The target is an addiction module component from Actinomycetes, possibly a single domain of the full protein. Its binding site is a mostly helical surface with a few loop residues, mixing hydrophobic, polar and charged side chains.

Target sequence: MAVVDEISIGLSREQALVLFEWLARTGAGEQPAVFEDQAEQRVLWNLESALESVLTEPLREDYRQLVAAARARIRDVD

The starting design, an 80-residue minibinder: SAEGEARRTIRELKELRERTRRAIAEGIDIVEEAKEAWYELVGKVLALVRTAPFDLVREMKDLFREIAELFRELFAVMNQ

This is the structural model for those sequences.
Amino acid sequence: MAVVDEISIGLSREQALVLFEWLARTGAGEQPAVFEDQAEQRVLWNLESALESVLTEPLREDYRQLVAAARARIRDVD
Amino acid sequence: SAEGEARRTIRELKELRERTRRAIAEGIDIVEEAKEAWYELVGKVLALVRTAPFDLVREMKDLFREIAELFRELFAVMNQ
């Protein structure tokens, strides 16, 4: 991996949960007109898969509640 | 090849989907087995997402999203 030109980005757990839910929801159907080309879709699939590899919440019974709490933490309520 | 590995991974995903559907219908507790299979398959898909044919990656991702919903349903049944 040291020879690969990769970058690292840090996210809080709450950010990762909201991002993952958005990726999963928006990827449920094919929407080619939204993307400039398939490269964008492939990058988003890669991001979704990377999040799946580090998150346990998507498999939890209370997943929806965890996402709602994460959204509440992130939203600008005042 | 990336195509061959993707097609094998799709078969494994479809098998997991069917096992999970059956477990839901019959109330069979496969929670730990299902989690182990999920993370193994996450690793395979993550390795393939950059190089496998576009249509096969789409199919793998669609199956993952479907399986995650089934797992949440399975866990709800097991938490009766």

All structures and outcomes here come from computational prediction, and none from laboratory measurement. Each variant makes one replacement in the reference, the best design so far, and is compared with it. The starting design is the first reference.

What happens when binder Asn79, in helix 3, changes to Val? The asparagine forms a hydrogen bond with target Glu61.

Result: The variant scores level with the reference and is set aside. Valine loses the hydrogen bond and only grazes Glu61, which suggests that this bond contributes little.

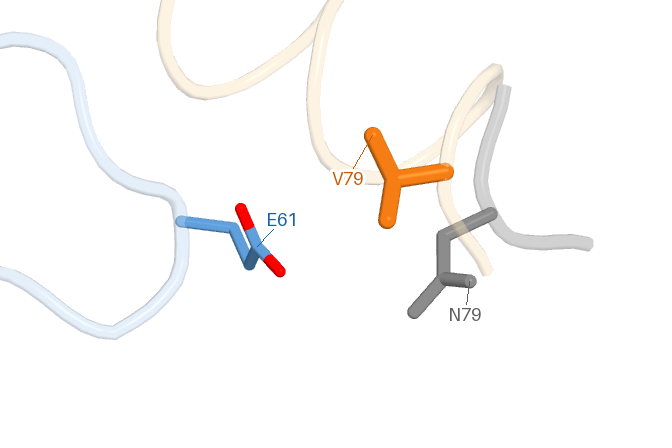
Asn79 to Val beside target Glu61, with the old side chain in gray, the new one in orange and the target in blue. Only one of the repeated predictions is pictured each time, with dashes for its possible hydrogen bonds; a bond that most other predictions lack is treated as absent in the text.

How does Ala76 to Arg fare? This alanine in binder helix 3 makes only glancing contact with target Glu61.

Result: There is no real change. Arginine could in principle pair with the glutamate, but its modelled contact remains marginal.

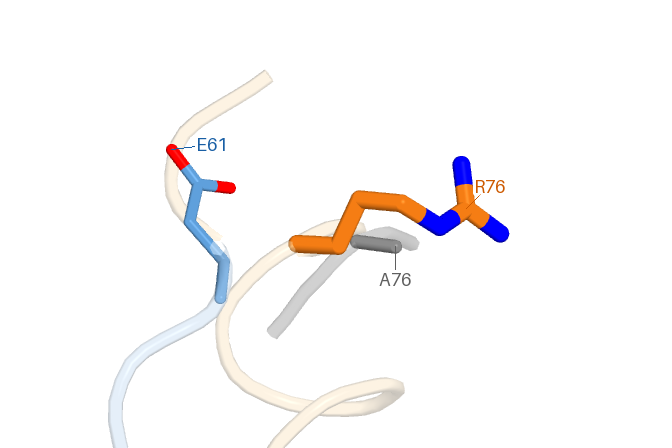
Ala76 to Arg, near target Glu61.

What does Lys61 to Gln do in binder helix 3? The lysine lies against target Trp45 and Glu48, hydrogen-bonds to Ser49 and forms a salt bridge with Glu52.

Result: This variant scores below the reference. Glutamine retains the Trp45 contact and the bond to Ser49, but loses both glutamates. A neutral amide is probably a poor substitute for a positive charge beside this acidic patch.

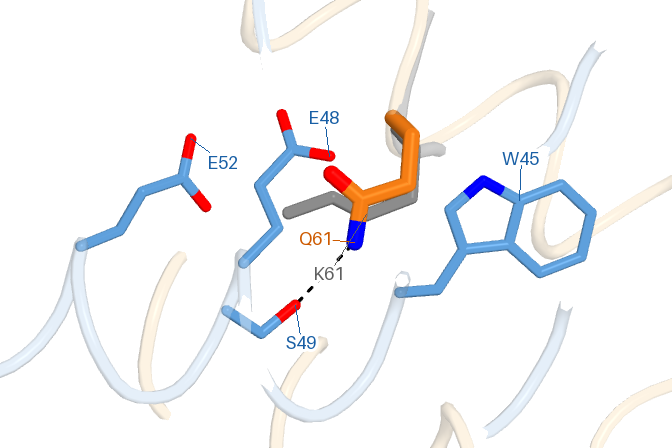
Lys61 to Gln, with target Trp45, Glu48, Ser49 and Glu52.

What follows from Val57 to Phe, also in binder helix 3? The valine rests against target Trp45.

Result: The score falls below that of the reference. Phenylalanine still meets Trp45, but binder Val49 no longer does. The larger ring may disturb the way neighboring side chains fit around the tryptophan.

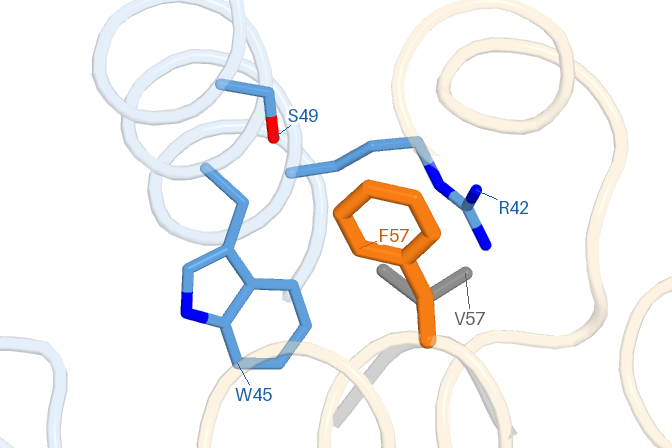
Val57 to Phe, with target Arg42, Trp45 and Ser49.

Where does Arg58 to His rank? From binder helix 3, the arginine touches target Trp45 and Glu30, forming a salt bridge with the latter.

Result: The two designs score about alike. Histidine stays in contact with both residues without the salt bridge, so this particular charge pair appears dispensable.

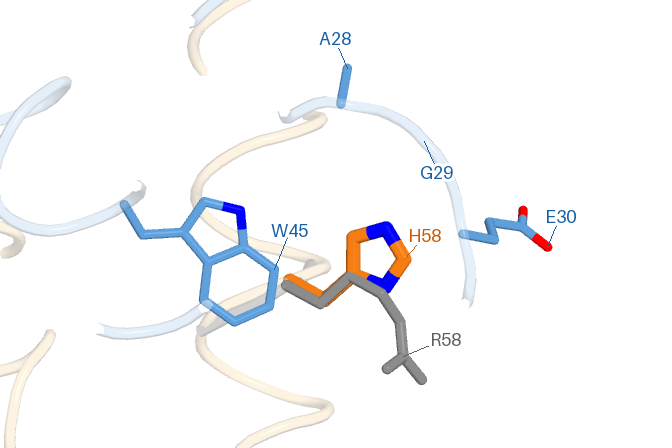
Arg58 to His, with target Ala28, Gly29, Glu30 and Trp45.

What is the effect of Ala52 to Glu, in the loop between binder helices 2 and 3? The alanine's backbone hydrogen-bonds to target Arg42.

Result: The variant is on a par with the reference. The backbone bond persists, as it can with many side chains, and the added acid forms no salt bridge with Arg42.

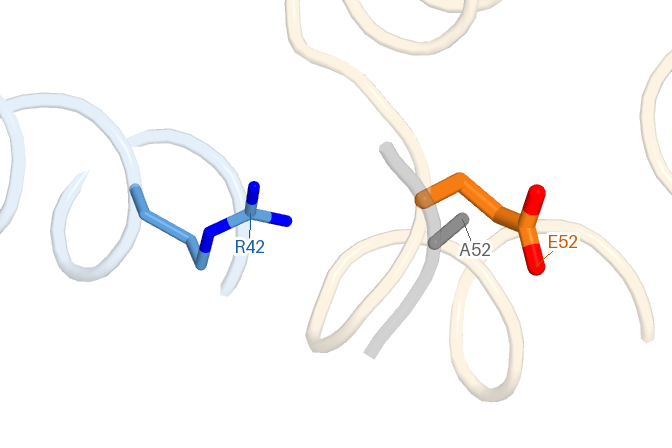
Ala52 to Glu, beside target Arg42.

What about Thr51 to Ser, in the same binder loop? The threonine only brushes target Arg42.

Result: The score is essentially unchanged. Serine is just as peripheral, so the methyl group it lacks seems to do little at the interface.

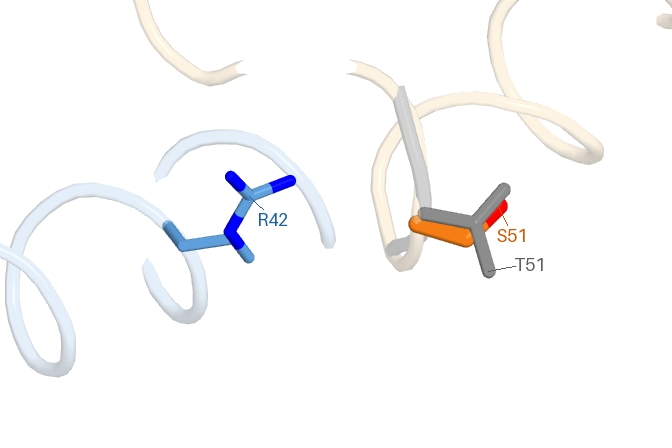
Thr51 to Ser, near target Arg42.

How does binder Lys61 to Tyr compare? The lysine again starts with its contacts to target Trp45 and Glu48, its hydrogen bond to Ser49 and its salt bridge to Glu52.

Result: Tyrosine scores below the reference. It preserves the contacts with Trp45, Glu48 and Ser49 and adds a hydrogen bond to the Trp45 backbone, while binder Trp38 gains one to target Glu52. Like glutamine, however, it gives up the salt bridge. That shared loss points to the positive charge as the likely requirement, one that extra hydrogen bonds do not meet.

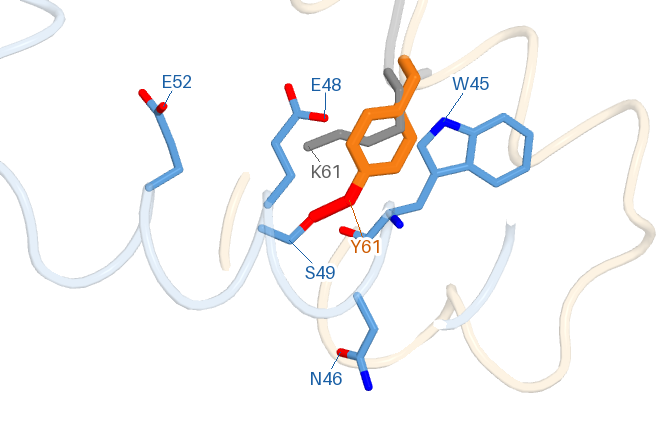
Lys61 to Tyr, with target Trp45, Glu48, Ser49 and Glu52.

What comes of Tyr39 to Phe, in binder helix 2? The tyrosine sits against target Leu59 and hydrogen-bonds to the backbone of Leu55.

Result: It scores about even with the reference. The bond goes with the hydroxyl, but the ring remains on Leu59 and also meets target Thr56. Ring contact may matter more here than the hydrogen bond.

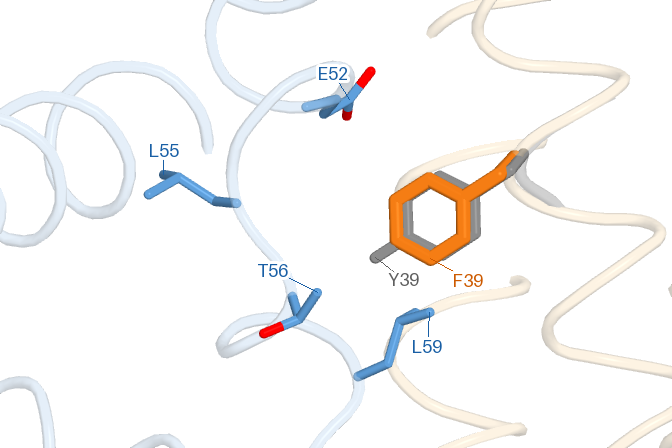
Tyr39 to Phe, with target Leu55, Thr56 and Leu59.

How does the design respond to Val49 to Tyr, in binder helix 2? The valine touches target Trp45 and Asn46, and its backbone hydrogen-bonds to Arg42.

Result: The replacement scores below the reference. Tyrosine keeps the Arg42 bond and the Asn46 contact but loses Trp45. The same contact disappears with Val57 to Phe, suggesting that compact side chains at these two binder positions fit the tryptophan better than aromatic rings do.

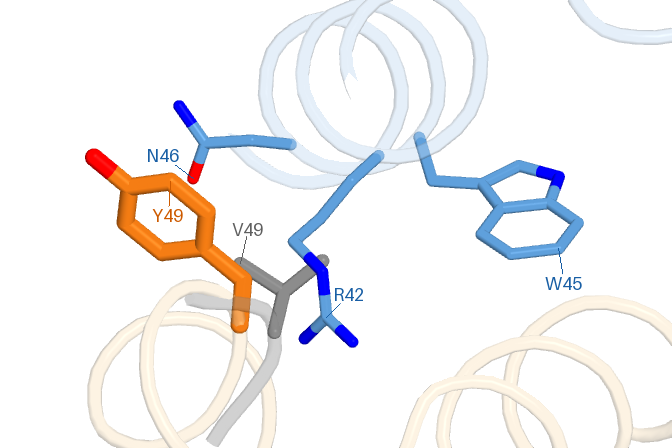
Val49 to Tyr, with target Arg42, Trp45 and Asn46.

What happens with Phe54 to Tyr, in binder helix 3? The phenylalanine lies against target Gln38, Gln41 and Trp45.

Result: The score holds steady. Tyrosine meets the same residues, so the site seems to tolerate a hydroxyl without profiting from it.

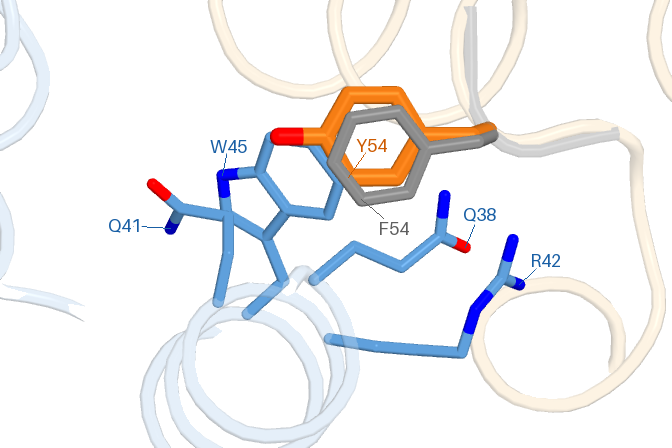
Phe54 to Tyr, with target Gln38, Gln41 and Trp45.

Where does Thr51 to Glu rank? This binder loop threonine is only just within reach of target Arg42.

Result: It comes out level with the reference. Despite its opposite charge, glutamate hardly engages Arg42. As at binder position 52, placing an acid near a base is not enough to pair them.

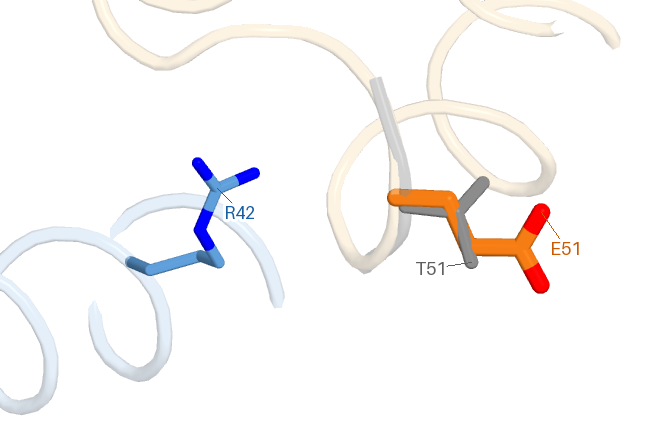
Thr51 to Glu, near target Arg42.

What does Phe71 to Ile do, in binder helix 3? The phenylalanine leans on target Leu59.

Result: This variant scores above the reference and takes its place, so Ile71 is carried forward. Isoleucine maintains the contact with Leu59, and binder Lys35 now reaches that leucine too. A smaller, branched hydrophobic side chain may let helices 2 and 3 settle more closely around it.

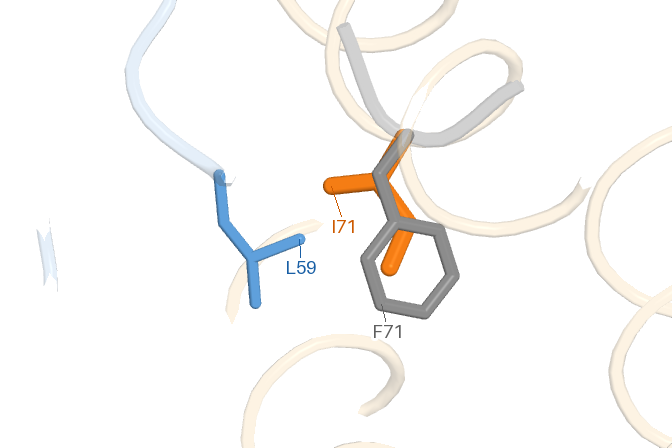
Phe71 to Ile, beside target Leu59.

How does Asn79 to Arg fare in the binder carrying Ile71? Here the asparagine both touches and hydrogen-bonds to target Glu61.

Result: It scores about the same as the reference, and Asn79 stays. Arginine does form a salt bridge with Glu61. Taken with the earlier valine, this suggests that the position is fairly indifferent to side-chain chemistry.

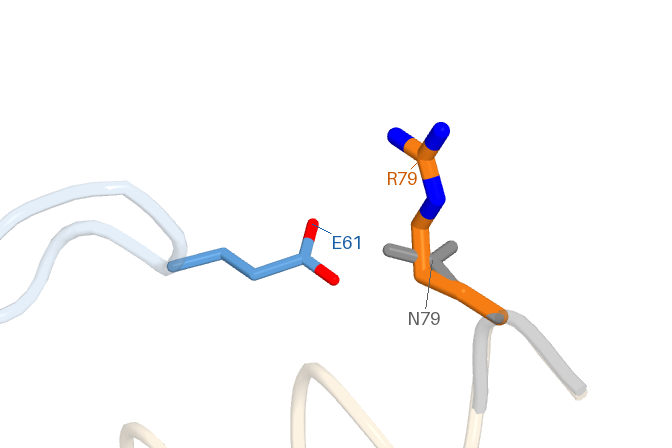
Asn79 to Arg, beside target Glu61.

What is the effect of Arg50 to Trp, in the binder loop? The arginine skims target Arg42 and Asn46.

Result: The variant roughly ties with the reference and is not kept. Tryptophan lies against target Arg42, Val43 and Asn46 and hydrogen-bonds to Asn46. These added contacts do not explain the unchanged outcome.

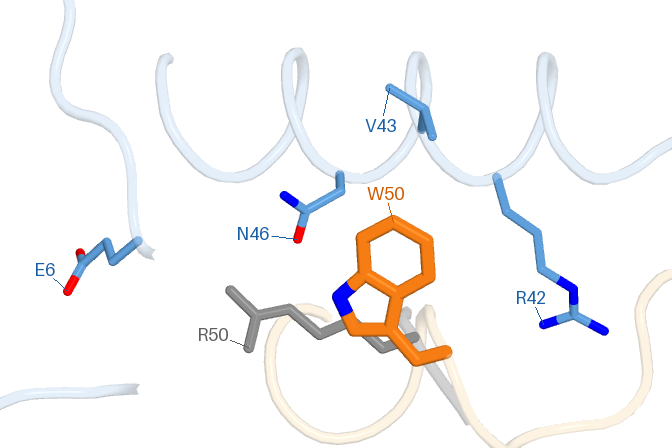
Arg50 to Trp, with target Arg42, Val43 and Asn46.

What follows from Phe75 to Glu, in binder helix 3? The phenylalanine touches target Leu59 in the starting design, but rests against target Glu61 in the current reference.

Result: Glutamate scores above the reference and is carried forward. It stays against Glu61 and adds a hydrogen bond to that residue's backbone, while binder Arg72 gains close contact with target Pro58. Two acids would ordinarily repel, but a carboxylate can accept a hydrogen bond from a backbone amide. That bond and the closer fit of Arg72 may account for the gain.

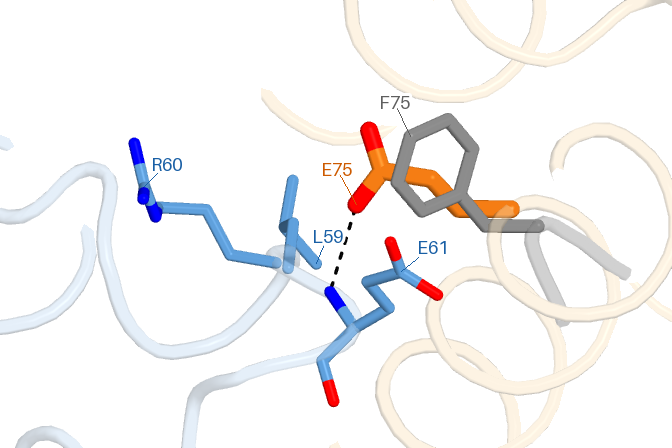
Phe75 to Glu, with target Leu59, Arg60 and Glu61.

The best design overall combines Phe71 to Ile with Phe75 to Glu. It scores above the starting design, and its interface is predicted with confidence.

Final sequence: SAEGEARRTIRELKELRERTRRAIAEGIDIVEEAKEAWYELVGKVLALVRTAPFDLVREMKDLFREIAELIRELEAVMNQ

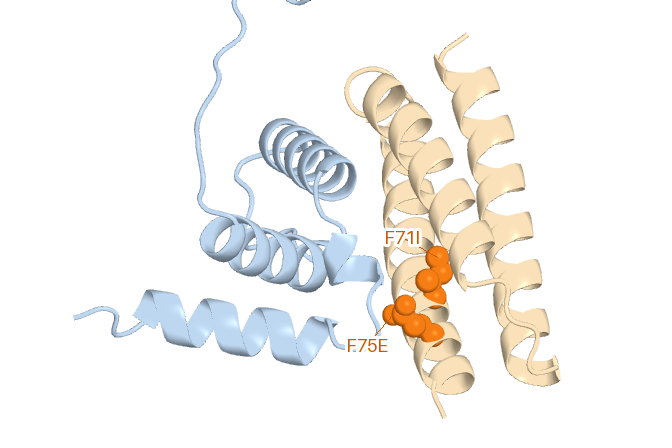
The final complex, with the target in pale blue, the binder in pale orange and the replaced side chains, Ile71 and Glu75, as orange spheres.

The predictions favor a binder that fits closely around two hydrophobic target residues, Trp45 and Leu59. Around Trp45, they prefer compact valines at binder positions 49 and 57, with either Phe or Tyr at 54. Around Leu59, which binder Lys35, Trp38 and Tyr39 also contact, they prefer Ile to Phe at 71 and accept either Tyr or Phe at 39.

Among polar contacts, the predictions favor Lys at binder position 61, paired with target Glu52, and Glu at 75, bonded to the backbone of target Glu61. Binder Val42, Leu46, Arg65 and Arg72 also line the modelled interface, but no variant tests them.

The replacements to avoid, for predicted binding, are bulky aromatic rings at binder positions 49 and 57 and neutral side chains at 61. Those tried in the loop at 50 to 52, and at 58, 76 and 79, make little difference, even when they add a hydrogen bond or a salt bridge.